# Substitutions in an antibody Fv against the phage tail tube protein GTA-gp10

Our target is the phage tail tube protein GTA-gp10: MVNRHRGEICAMLDGREWTLCLTLGALAELEASFGAEDLAVLLRRFSASPLSAGDIIKIVAAGLRGGGNEIAASEVAQMRTEGGVTGFARIVSELLSATFGESKSQLPAVNN

We start from this antibody Fv, numbered sequentially along each chain: VH: EVTLKESGPALVKPTQTLTLTCTFSGFSLSSSSVEIGWIRQPPGKALEWLANIYDEELILYNPSLKNRLTISKDTSKNQVVLTMTNMDPVDTATYYCARLLLWHFDVWGQGTMVTVSS VL: DIQMTQSPSSLSASVGDRVTITCLASEDIDGYLAWYQQKPGKAPKLLIYAASSLQSGVPSRFSGSGSGTDYTLTISSLQPEDFATYYCQQGGSYPWTFGGGTKVEIK

A model of the two together, with the target as the first chain:
């Protein structure tokens, strides 16, 4: 059972249900990965341009680790979900909305 | 308009290292978000996936070639570089770089033919 | 590795014909299938992704269908510019693999 008040979401990956959460630790990982000085810079980065597939993979991986799973970004890159790229984008949107509130999420788009 | 172009030697001797460069243009110069795959095609044969680079730290290699391949990205030059060691005549192929959208490729370079022979 | 079996390996058809090419995956790939067209001496061109999604700029006579292990590319009315080799590619399981190709020739 996921707790949306704690920023948790549930997602189907590789035919199985996973809990994701952007904990403070997961957010710190993302700050480092995206070269952001702080959380405000990170949020601006996510809002200013469409997210690439690599960005999506990193966010999902951070969320999975924050949800208590031991998994590398390279393993997430090999996973599948319903809708492929669109499905991964939806997971990221839900995760960001659960973490920061719905108005701050931006639907990821594949670069052109 | 997004374009990609492969460059590198047309002829390589057996055991030598092949270095190929993919130069991309028509993208926003925040090109750190540009993701590239490499695919090869031996003459008259099917396509074979070699590697994907999503980010400097997020790379997937074809397991059958993993020990021979290295891929890197230089966003300041809009380039991706593929290195393949210990070339053999069976590696003779046209080599393509292509824009990667998670698992499929929507824009391809025109390809570069690499012949491996003594 | 997932083996992608295309059939037929070649076919001859006339302008206006309905052409069907099949691709069989050795394991379920959950719609993670793309179709490419390649003309002699040219790079592949993406036609269809995610089994049935038409790439921007590709004529509507091209369509894709299928699920699980069985996938089909259909050209509803073959045009002169459609004579080419067609490849499927799966993205459902690492490593990504391609079919052997189907050559479509003028009759």
């Amino acid at each position: 059972m996921v707790n949306r008040h704690r920023g948790e979401i549930c997602a189907m990956l590789d035919g199985r249900e996973w809990t994701l959460c952007l904990t403070l630790g997961a957010l710190a990982e993302l700050e480092a990965s995206f070269g952001a000085e702080d959380l405000a810079v990170l949020l601006r980065r996510f809002s200013a341009s469409p997210l690439s597939a690599g960005d999506i993979i990193k966010i999902v991986a951070a969320g999975l680790r924050g949800g208590g799973n031991e998994i590398a970004a390279s393993e997430v890159a090999q996973m599948r979900t319903e809708g492929g790229v669109t499905g991964f984008a939806r997971i990221v949107s839900e995760l960001l909305s659960a973490t920061f509130g719905e108005s701050k999420s931006q639907l990821p788009a594949v670069n052109n | 308009e997004v374009t990609l172009k492969e460059s590198g030697p047309a002829l390589v001797k057996p055991t030598q290292t092949l270095t190929l460069t993919c130069t991309f243009s028509g993208f926003s110069l925040s090109s750190s978000s540009v993701e590239i795959g490499w695919i090869r095609q031996p003459p008259g044969k099917a396509l074979e996936w070699l590697a994907n680079i999503y980010d400097e730290e997020l790379i997937l290699y074809n397991p059958s070639l993993k020990n021979r391949l290295t891929i890197s990205k230089d966003t300041s030059k809009n380039q991706v570089v593929l290195t393949m060691t210990n070339m053999d005549p069976v590696d003779t192929a046209t080599y393509y770089c292509a824009r990667l959208l998670l698992w499929h490729f929507d824009v391809w370079g025109q390809g570069t033919m690499v012949t491996v022979s003594s | 590795d997932i083996q992608m079996t295309q059939s037929p390996s070649s076919l001859s058809a006339s302008v206006g014909d309905r052409v069907t090419i099949t691709c069989l995956a050795s394991e379920d790939i959950d719609g993670y299938l793309a179709w490419y067209q390649q003309k002699p001496g040219k790079a592949p061109k993406l036609l269809i992704y995610a089994a049935s999604s038409l790439q921007s700029g590709v004529p509507s006579r091209f369509s894709g269908s299928g699920s699980g292990t069985d996938y089909t590319l259909t050209i509803s009315s073959l045009q002169p510019e459609d004579f080419a080799t067609y490849y499927c590619q799966q993205g459902g399981s690492y490593p990504w693999t391609f079919g052997g190709g189907t050559k479509v020739e003028i009759k």

Every structure and binding outcome that follows comes from computation rather than measurement.

## Light-chain D30Q

For the light-chain D30Q variant, predicted binding is about the same as for the starting design. The CDR-L1 aspartate rests against target R80, while glutamine finds no lasting partner. Elsewhere, heavy-chain Y54 picks up target K58. The negative charge seems dispensable here, and the starting design remains the parent, the best design so far, on which each step builds.

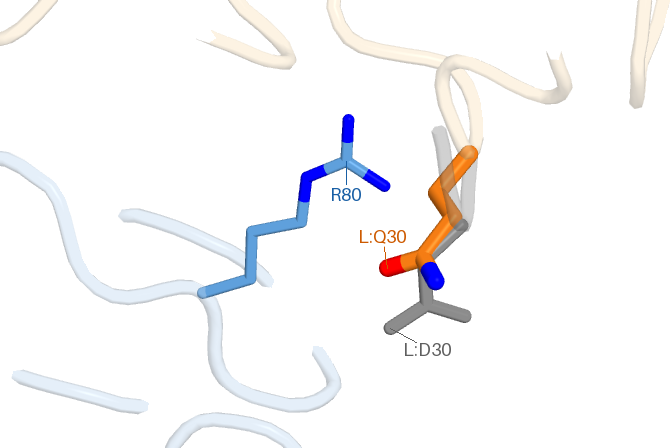
Light-chain D30Q beside target R80, with the old side chain in gray, the new one in orange and the target in blue. These views use one predicted model apiece and draw its polar contacts as dashes; only those that persist from model to model count as bonds in the text.

## Heavy-chain D55W

Introducing heavy-chain D55W severely impairs predicted binding. This CDR-H2 aspartate forms a salt bridge with K58 on a target helix. With tryptophan, the complex cannot be modelled reliably, so we can only infer that losing the charge, adding a bulky ring, or both, is costly. We keep the parent.

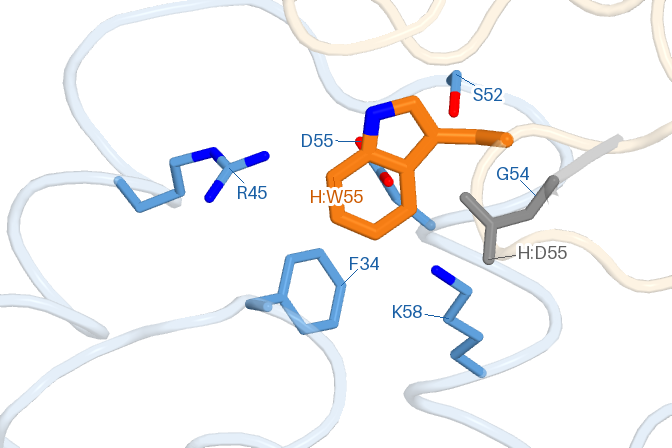
Heavy-chain D55W laid onto the parent's pose, near target S52, G54, D55 and K58.

## Heavy-chain S31T

The heavy-chain S31T variant is expected to associate about as readily as the parent. Neither serine nor threonine at this CDR-H1 position holds a contact with the target, so the extra methyl group apparently has little to act on. Serine stays.

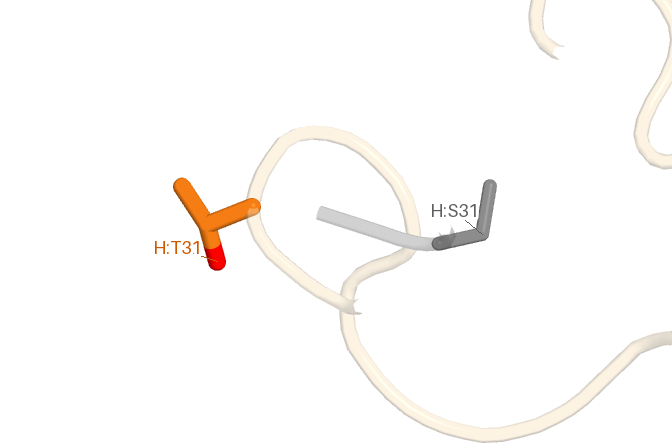
Heavy-chain S31T, with the parent laid onto the new pose and no target residue close enough to draw.

## Heavy-chain S33D and light-chain Y94L

Now we pair heavy-chain S33D with light-chain Y94L, and computed binding is on par with the parent's. In CDR-H1, serine only grazes target S52. Aspartate settles against it and forms a salt bridge with target R45, but also approaches the negative target D55, so attraction and repulsion may cancel.

In CDR-L3, leucine lies against target Q78 as tyrosine does, and neighboring light-chain S93 gains a hydrogen bond to target R80. Neither substitution goes forward.

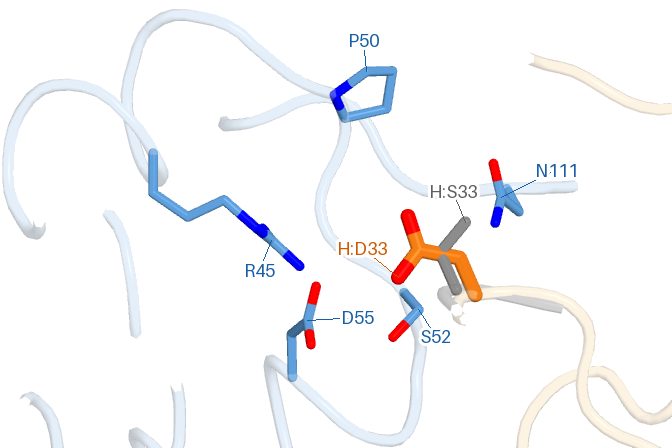
Heavy-chain S33D among target R45, S52 and D55.

## Light-chain G91S

With light-chain G91S, the interface is predicted to bind better. Neither glycine nor serine at this CDR-L3 position keeps hold of the target. The new contacts appear on the other chain, where heavy-chain W103 now meets target V85 and F88. Serine is less flexible than glycine, so it may help indirectly by shaping the neighboring loops. This variant becomes the parent.

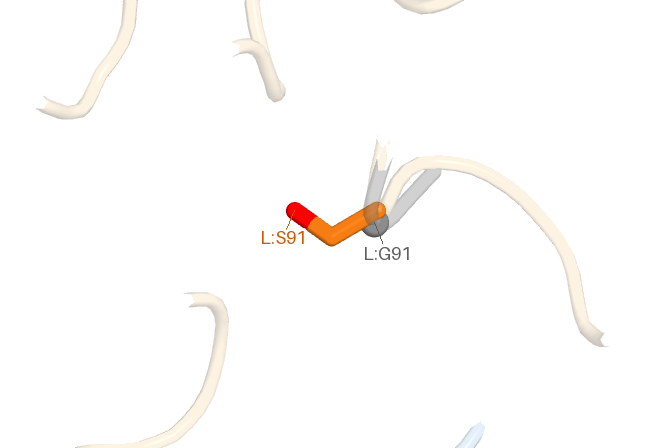
Light-chain G91S, with no target residue close enough to draw.

## Heavy-chain S33F and Y54F

Introduced together, heavy-chain S33F and Y54F sharply weaken modelled binding. In CDR-H1, a serine that brushes target S52 becomes a ring lying against target R45. In CDR-H2, phenylalanine keeps tyrosine's contacts with target A53, G54 and I57, while heavy-chain L60 loses target Q78.

These modest changes hardly explain so large a drop, and we cannot separate the added ring from the missing hydroxyl. We discard both substitutions.

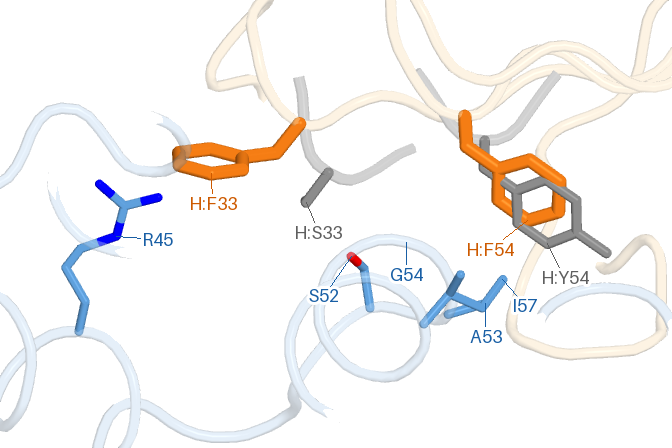
Heavy-chain S33F and Y54F with target R45, S52, A53, G54 and I57.

## Heavy-chain L60M

The heavy-chain L60M variant is predicted to engage the target about as readily as the parent. Both side chains reach from CDR-H2 to target S74 and Q78, which suggests that this helical surface accepts either medium-sized hydrophobic residue. Heavy-chain Y54 adds a contact with target D55, and light-chain S93 a hydrogen bond to target R80, without evident benefit. Leucine stays.

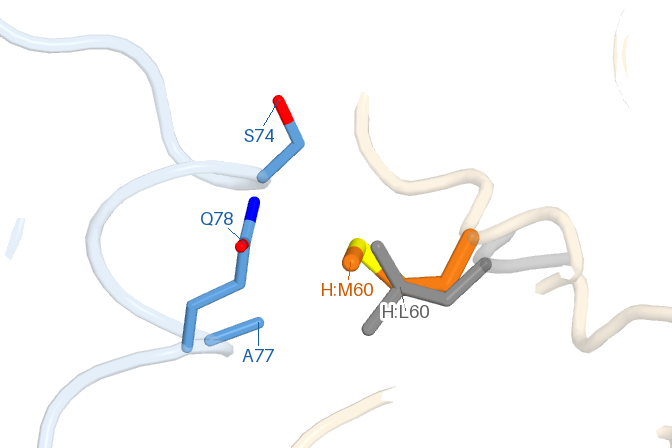
Heavy-chain L60M beside target S74, A77 and Q78.

## Heavy-chain W103I

This step tests heavy-chain W103I, and predicted binding roughly matches the parent's. The CDR-H3 tryptophan covers target G84, V85 and F88, whereas isoleucine reaches only V85, and the binder shifts on the target. A smaller hydrophobic side chain appears sufficient, which also cautions us against crediting the earlier light-chain G91S gain wholly to the tryptophan. The parent is unchanged.

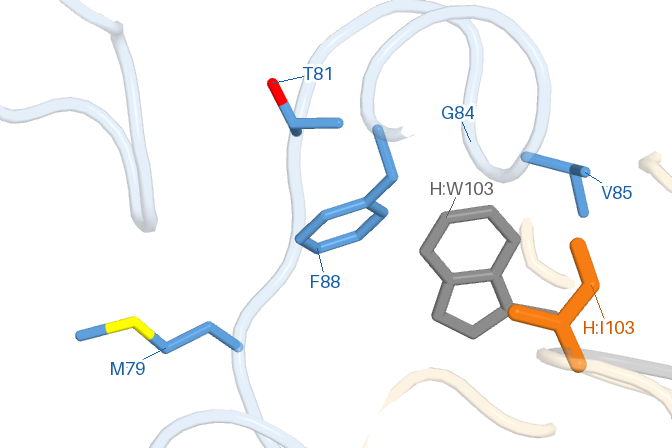
Heavy-chain W103I near target G84, V85 and F88.

## Heavy-chain L58K with light-chain D30Q and Y94L

For the variant combining heavy-chain L58K with light-chain D30Q and Y94L, predicted binding is far worse. In the parent, the CDR-H2 leucine nestles against target I57, A73 and S74, light-chain D30 skims target R80, and light-chain Y94 meets target Q78. The variant yields no trustworthy structure.

Both light-chain substitutions are tolerated on the earlier parent, so suspicion falls on placing a charged lysine against a largely nonpolar patch, though this step does not isolate it. We keep none of them.

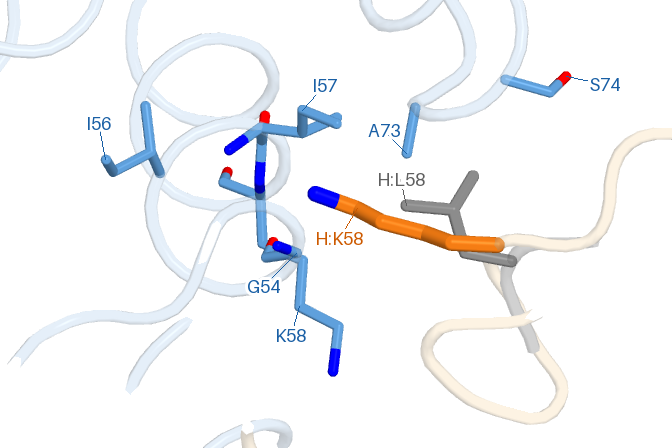
Heavy-chain L58K laid onto the parent's pose, near target I57, K58, A73 and S74.

## Heavy-chain R99L

Heavy-chain R99L has essentially no effect on computed binding. Neither residue at this CDR-H3 position steadily touches the target. Heavy-chain W103 gains target I57, and light-chain Y32 gains packing and a backbone hydrogen bond with target V85, so added contacts alone need not make a better design. Arginine stays.

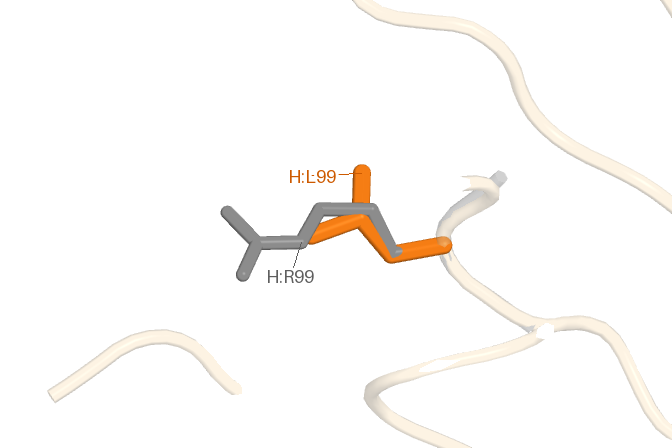
Heavy-chain R99L, with the parent laid onto the new pose and no target residue close enough to draw.

## Light-chain Y49L

The light-chain Y49L variant is expected to associate less readily than the parent. This framework tyrosine leans on target V85, while leucine gives up that contact and only brushes target N112. The ring probably offers reach and surface that leucine lacks, a reminder that framework residues can serve the interface too. We retain tyrosine.

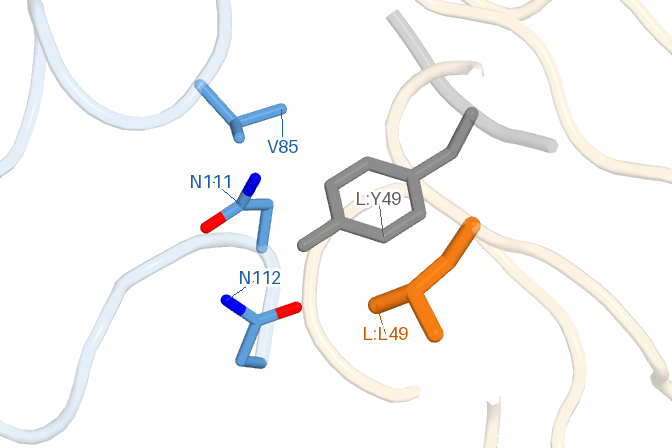
Light-chain Y49L with target V85, N111 and N112.

## Heavy-chain E35Y and W103L

Here we assess heavy-chain E35Y with W103L, and modelled binding is much weaker than the parent's. The CDR-H1 glutamate hydrogen-bonds to target S52 and to the backbone of target A53 and G54, while the tryptophan covers target G84, V85 and F88. The variant has no dependable placement.

A carboxylate suits the exposed backbone amides at the start of a helix, and tyrosine is a poor mimic. That makes E35Y the likelier cause, although W103L is never tested alone. The parent stands.

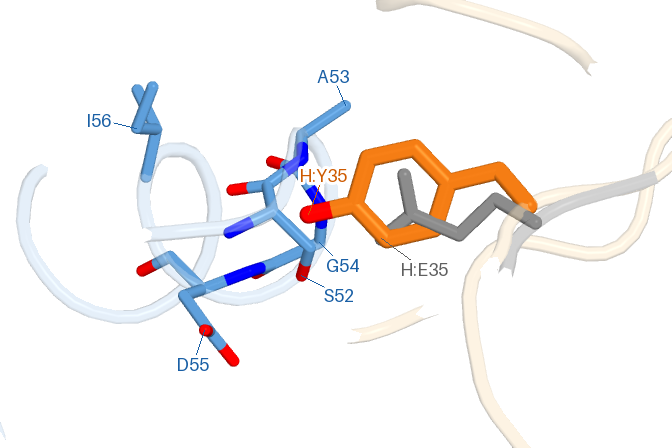
Heavy-chain E35Y laid onto the parent's pose, beside target S52, A53 and G54.

## Heavy-chain L101K and light-chain S93R

With heavy-chain L101K and light-chain S93R, the interface is predicted to bind better. The CDR-H3 leucine has no regular partner, but lysine reaches target N111 and N112, a polar chain end that plausibly suits its long, charged side chain. Light-chain Y32 also gains contact with target V85.

In CDR-L3, serine scarcely meets target R80, and arginine puts a like charge nearby, which would ordinarily be unfavorable. We cannot tell whether it helps or is merely tolerated. Both substitutions enter the new parent.

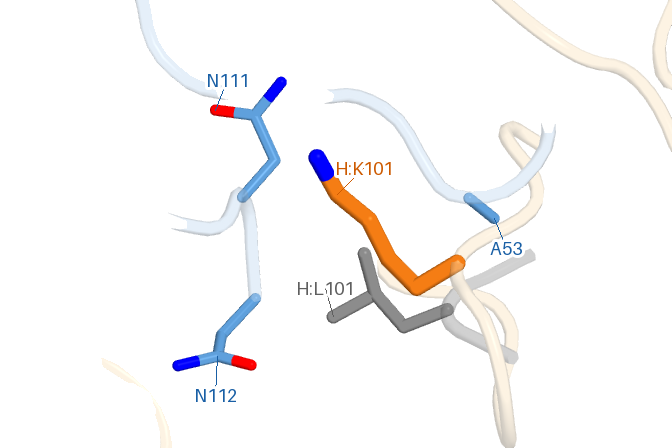
Heavy-chain L101K with target A53, N111 and N112.

## Heavy-chain W103I with light-chain D30Q and G92A

Introducing heavy-chain W103I with light-chain D30Q and G92A greatly impairs predicted binding. Isoleucine keeps target V85 but loses F88. Glutamine grazes only target R80, where aspartate also skims T81 and G84. The CDR-L3 alanine preserves glycine's backbone hydrogen bond to target R80 and adds packing there.

Nearby, heavy-chain L102 gains target V85, but light-chain Y32 and A50 lose it, and Y32 drops its hydrogen bond to the target G84 backbone. Alanine may disturb the light chain's fit, though the combination could be responsible. We keep the parent.

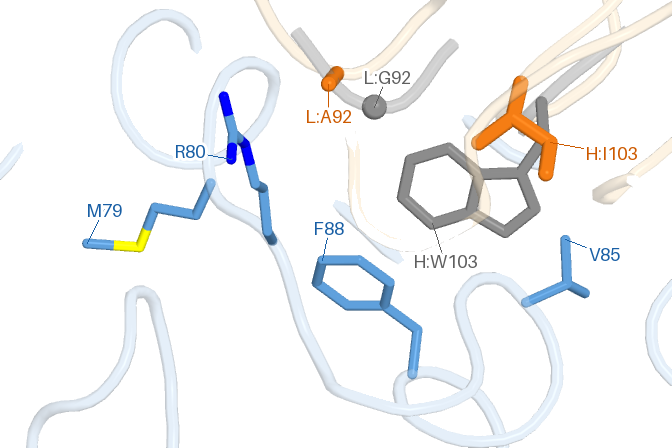
Heavy-chain W103I and light-chain G92A with target R80, V85 and F88.

## Heavy-chain Y54T and D55Y with light-chain Y32T

The variant carrying heavy-chain Y54T and D55Y with light-chain Y32T is expected to associate far less readily than the parent. In CDR-H2, it removes the ring covering target A53, G54 and I57, and the charge paired with target K58. In CDR-L1, it removes the tyrosine that lies on target G84 and V85 and bonds to the G84 backbone. No reliable complex emerges, so we cannot apportion the damage. Nothing carries forward.

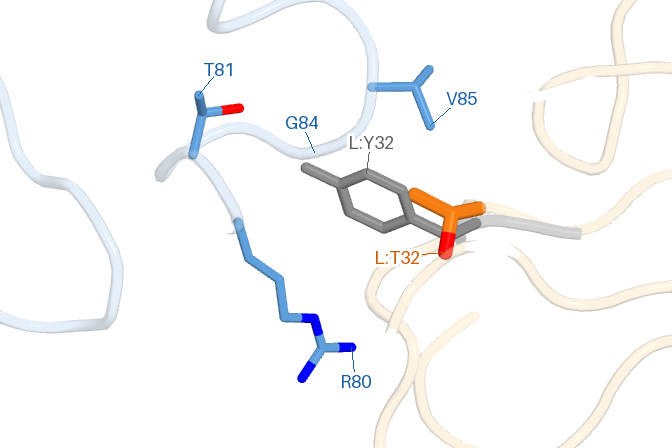
Light-chain Y32T laid onto the parent's pose, near target R80, T81, G84 and V85.

## Heavy-chain W103I with light-chain D30Q and Y32S

Now we assess heavy-chain W103I with light-chain D30Q and Y32S, and computed binding is stronger than the parent's. Serine gives up tyrosine's hold on target G84 and V85. Glutamine, replacing an aspartate with only glancing contacts, lies along target R80 and hydrogen-bonds to it and to the target T81 backbone. Isoleucine keeps target V85 without F88, heavy-chain L102 gains target S52 and N112, and light-chain A50 loses target V85.

The same W103I and D30Q fare badly when paired with light-chain G92A instead, so context matters. Perhaps shrinking light-chain Y32 lets glutamine approach the target loop, although no variant isolates that effect. All three substitutions enter the parent.

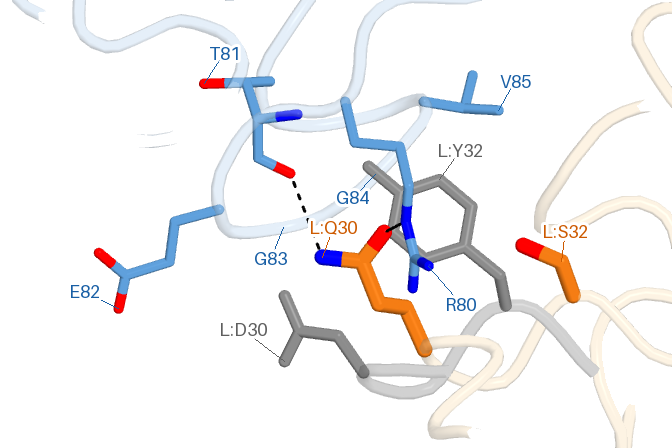
Light-chain D30Q and Y32S along target residues R80 through V85.

## Heavy-chain L102Y and light-chain R93D

For heavy-chain L102Y with light-chain R93D, predicted binding is far worse. The CDR-H3 leucine spans target S52, A53 and the tail from V110 to N112. Tyrosine keeps the first two, adds target I56 and V85 and bonds to the target L51 backbone, but abandons the tail.

Aspartate might seem a natural partner for target R80, yet it only brushes that residue and target Q78, losing arginine's packing. Light-chain Q30 also loses its bond to the target T81 backbone. Either substitution could be responsible, and we keep neither.

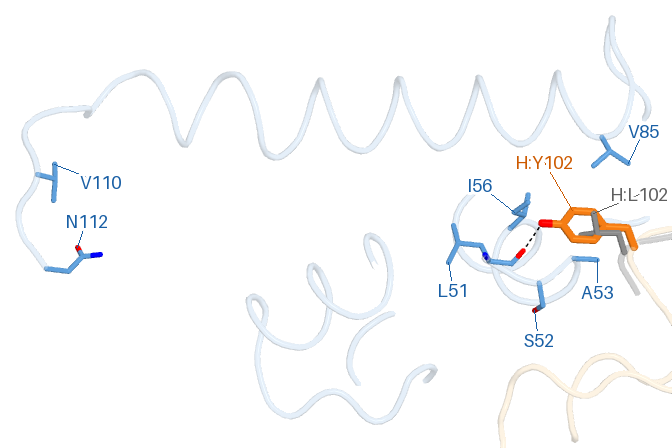
Heavy-chain L102Y among target L51, S52, A53, I56, V85, V110 and N112.

## The resulting design

The best design carries heavy-chain L101K and W103I with light-chain D30Q, Y32S, G91S and S93R. It is predicted to bind far better than the starting design, and its interface is modelled with confidence.

Here is its sequence: VH: EVTLKESGPALVKPTQTLTLTCTFSGFSLSSSSVEIGWIRQPPGKALEWLANIYDEELILYNPSLKNRLTISKDTSKNQVVLTMTNMDPVDTATYYCARLKLIHFDVWGQGTMVTVSS VL: DIQMTQSPSSLSASVGDRVTITCLASEDIQGSLAWYQQKPGKAPKLLIYAASSLQSGVPSRFSGSGSGTDYTLTISSLQPEDFATYYCQQSGRYPWTFGGGTKVEIK

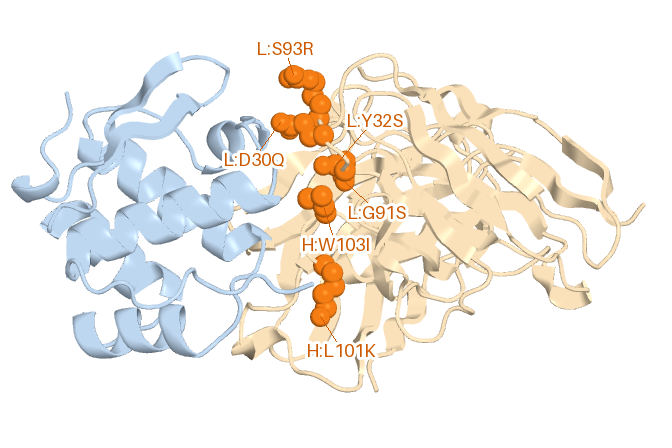
The whole final complex, with the target in pale blue, the binder in pale orange and the substituted side chains as orange spheres.

## What this target wants

Around target S52 and the helices, the predictions favor a hydrogen-bonding carboxylate at heavy-chain E35, tyrosine at heavy-chain Y54, and hydrophobic side chains at heavy-chain L58 and L60, the latter also accepting methionine. They favor keeping heavy-chain D55, although its salt bridge is not among the final contacts.

At the target's tail, they favor a long polar side chain at heavy-chain K101, leucine at heavy-chain L102 and the ring of light-chain Y49. Against target V85, isoleucine suffices at heavy-chain position 103. Around target R80, the favored light chain combines hydrogen-bonding Q30, small S32 and long R93, with backbone bonds from D28 and G92 and, apparently, indirect support from S91.

The predictions disfavor heavy-chain D55W and light-chain Y49L individually. With less certainty, because these come in combinations, they warn against aromatic rings at heavy-chain positions 33, 35 and 102, replacing heavy-chain Y54, lysine at heavy-chain position 58, and light-chain G92A or R93D. Finally, they favor judging neighbors together, since a substitution that does little alone can belong to a better interface once its surroundings change.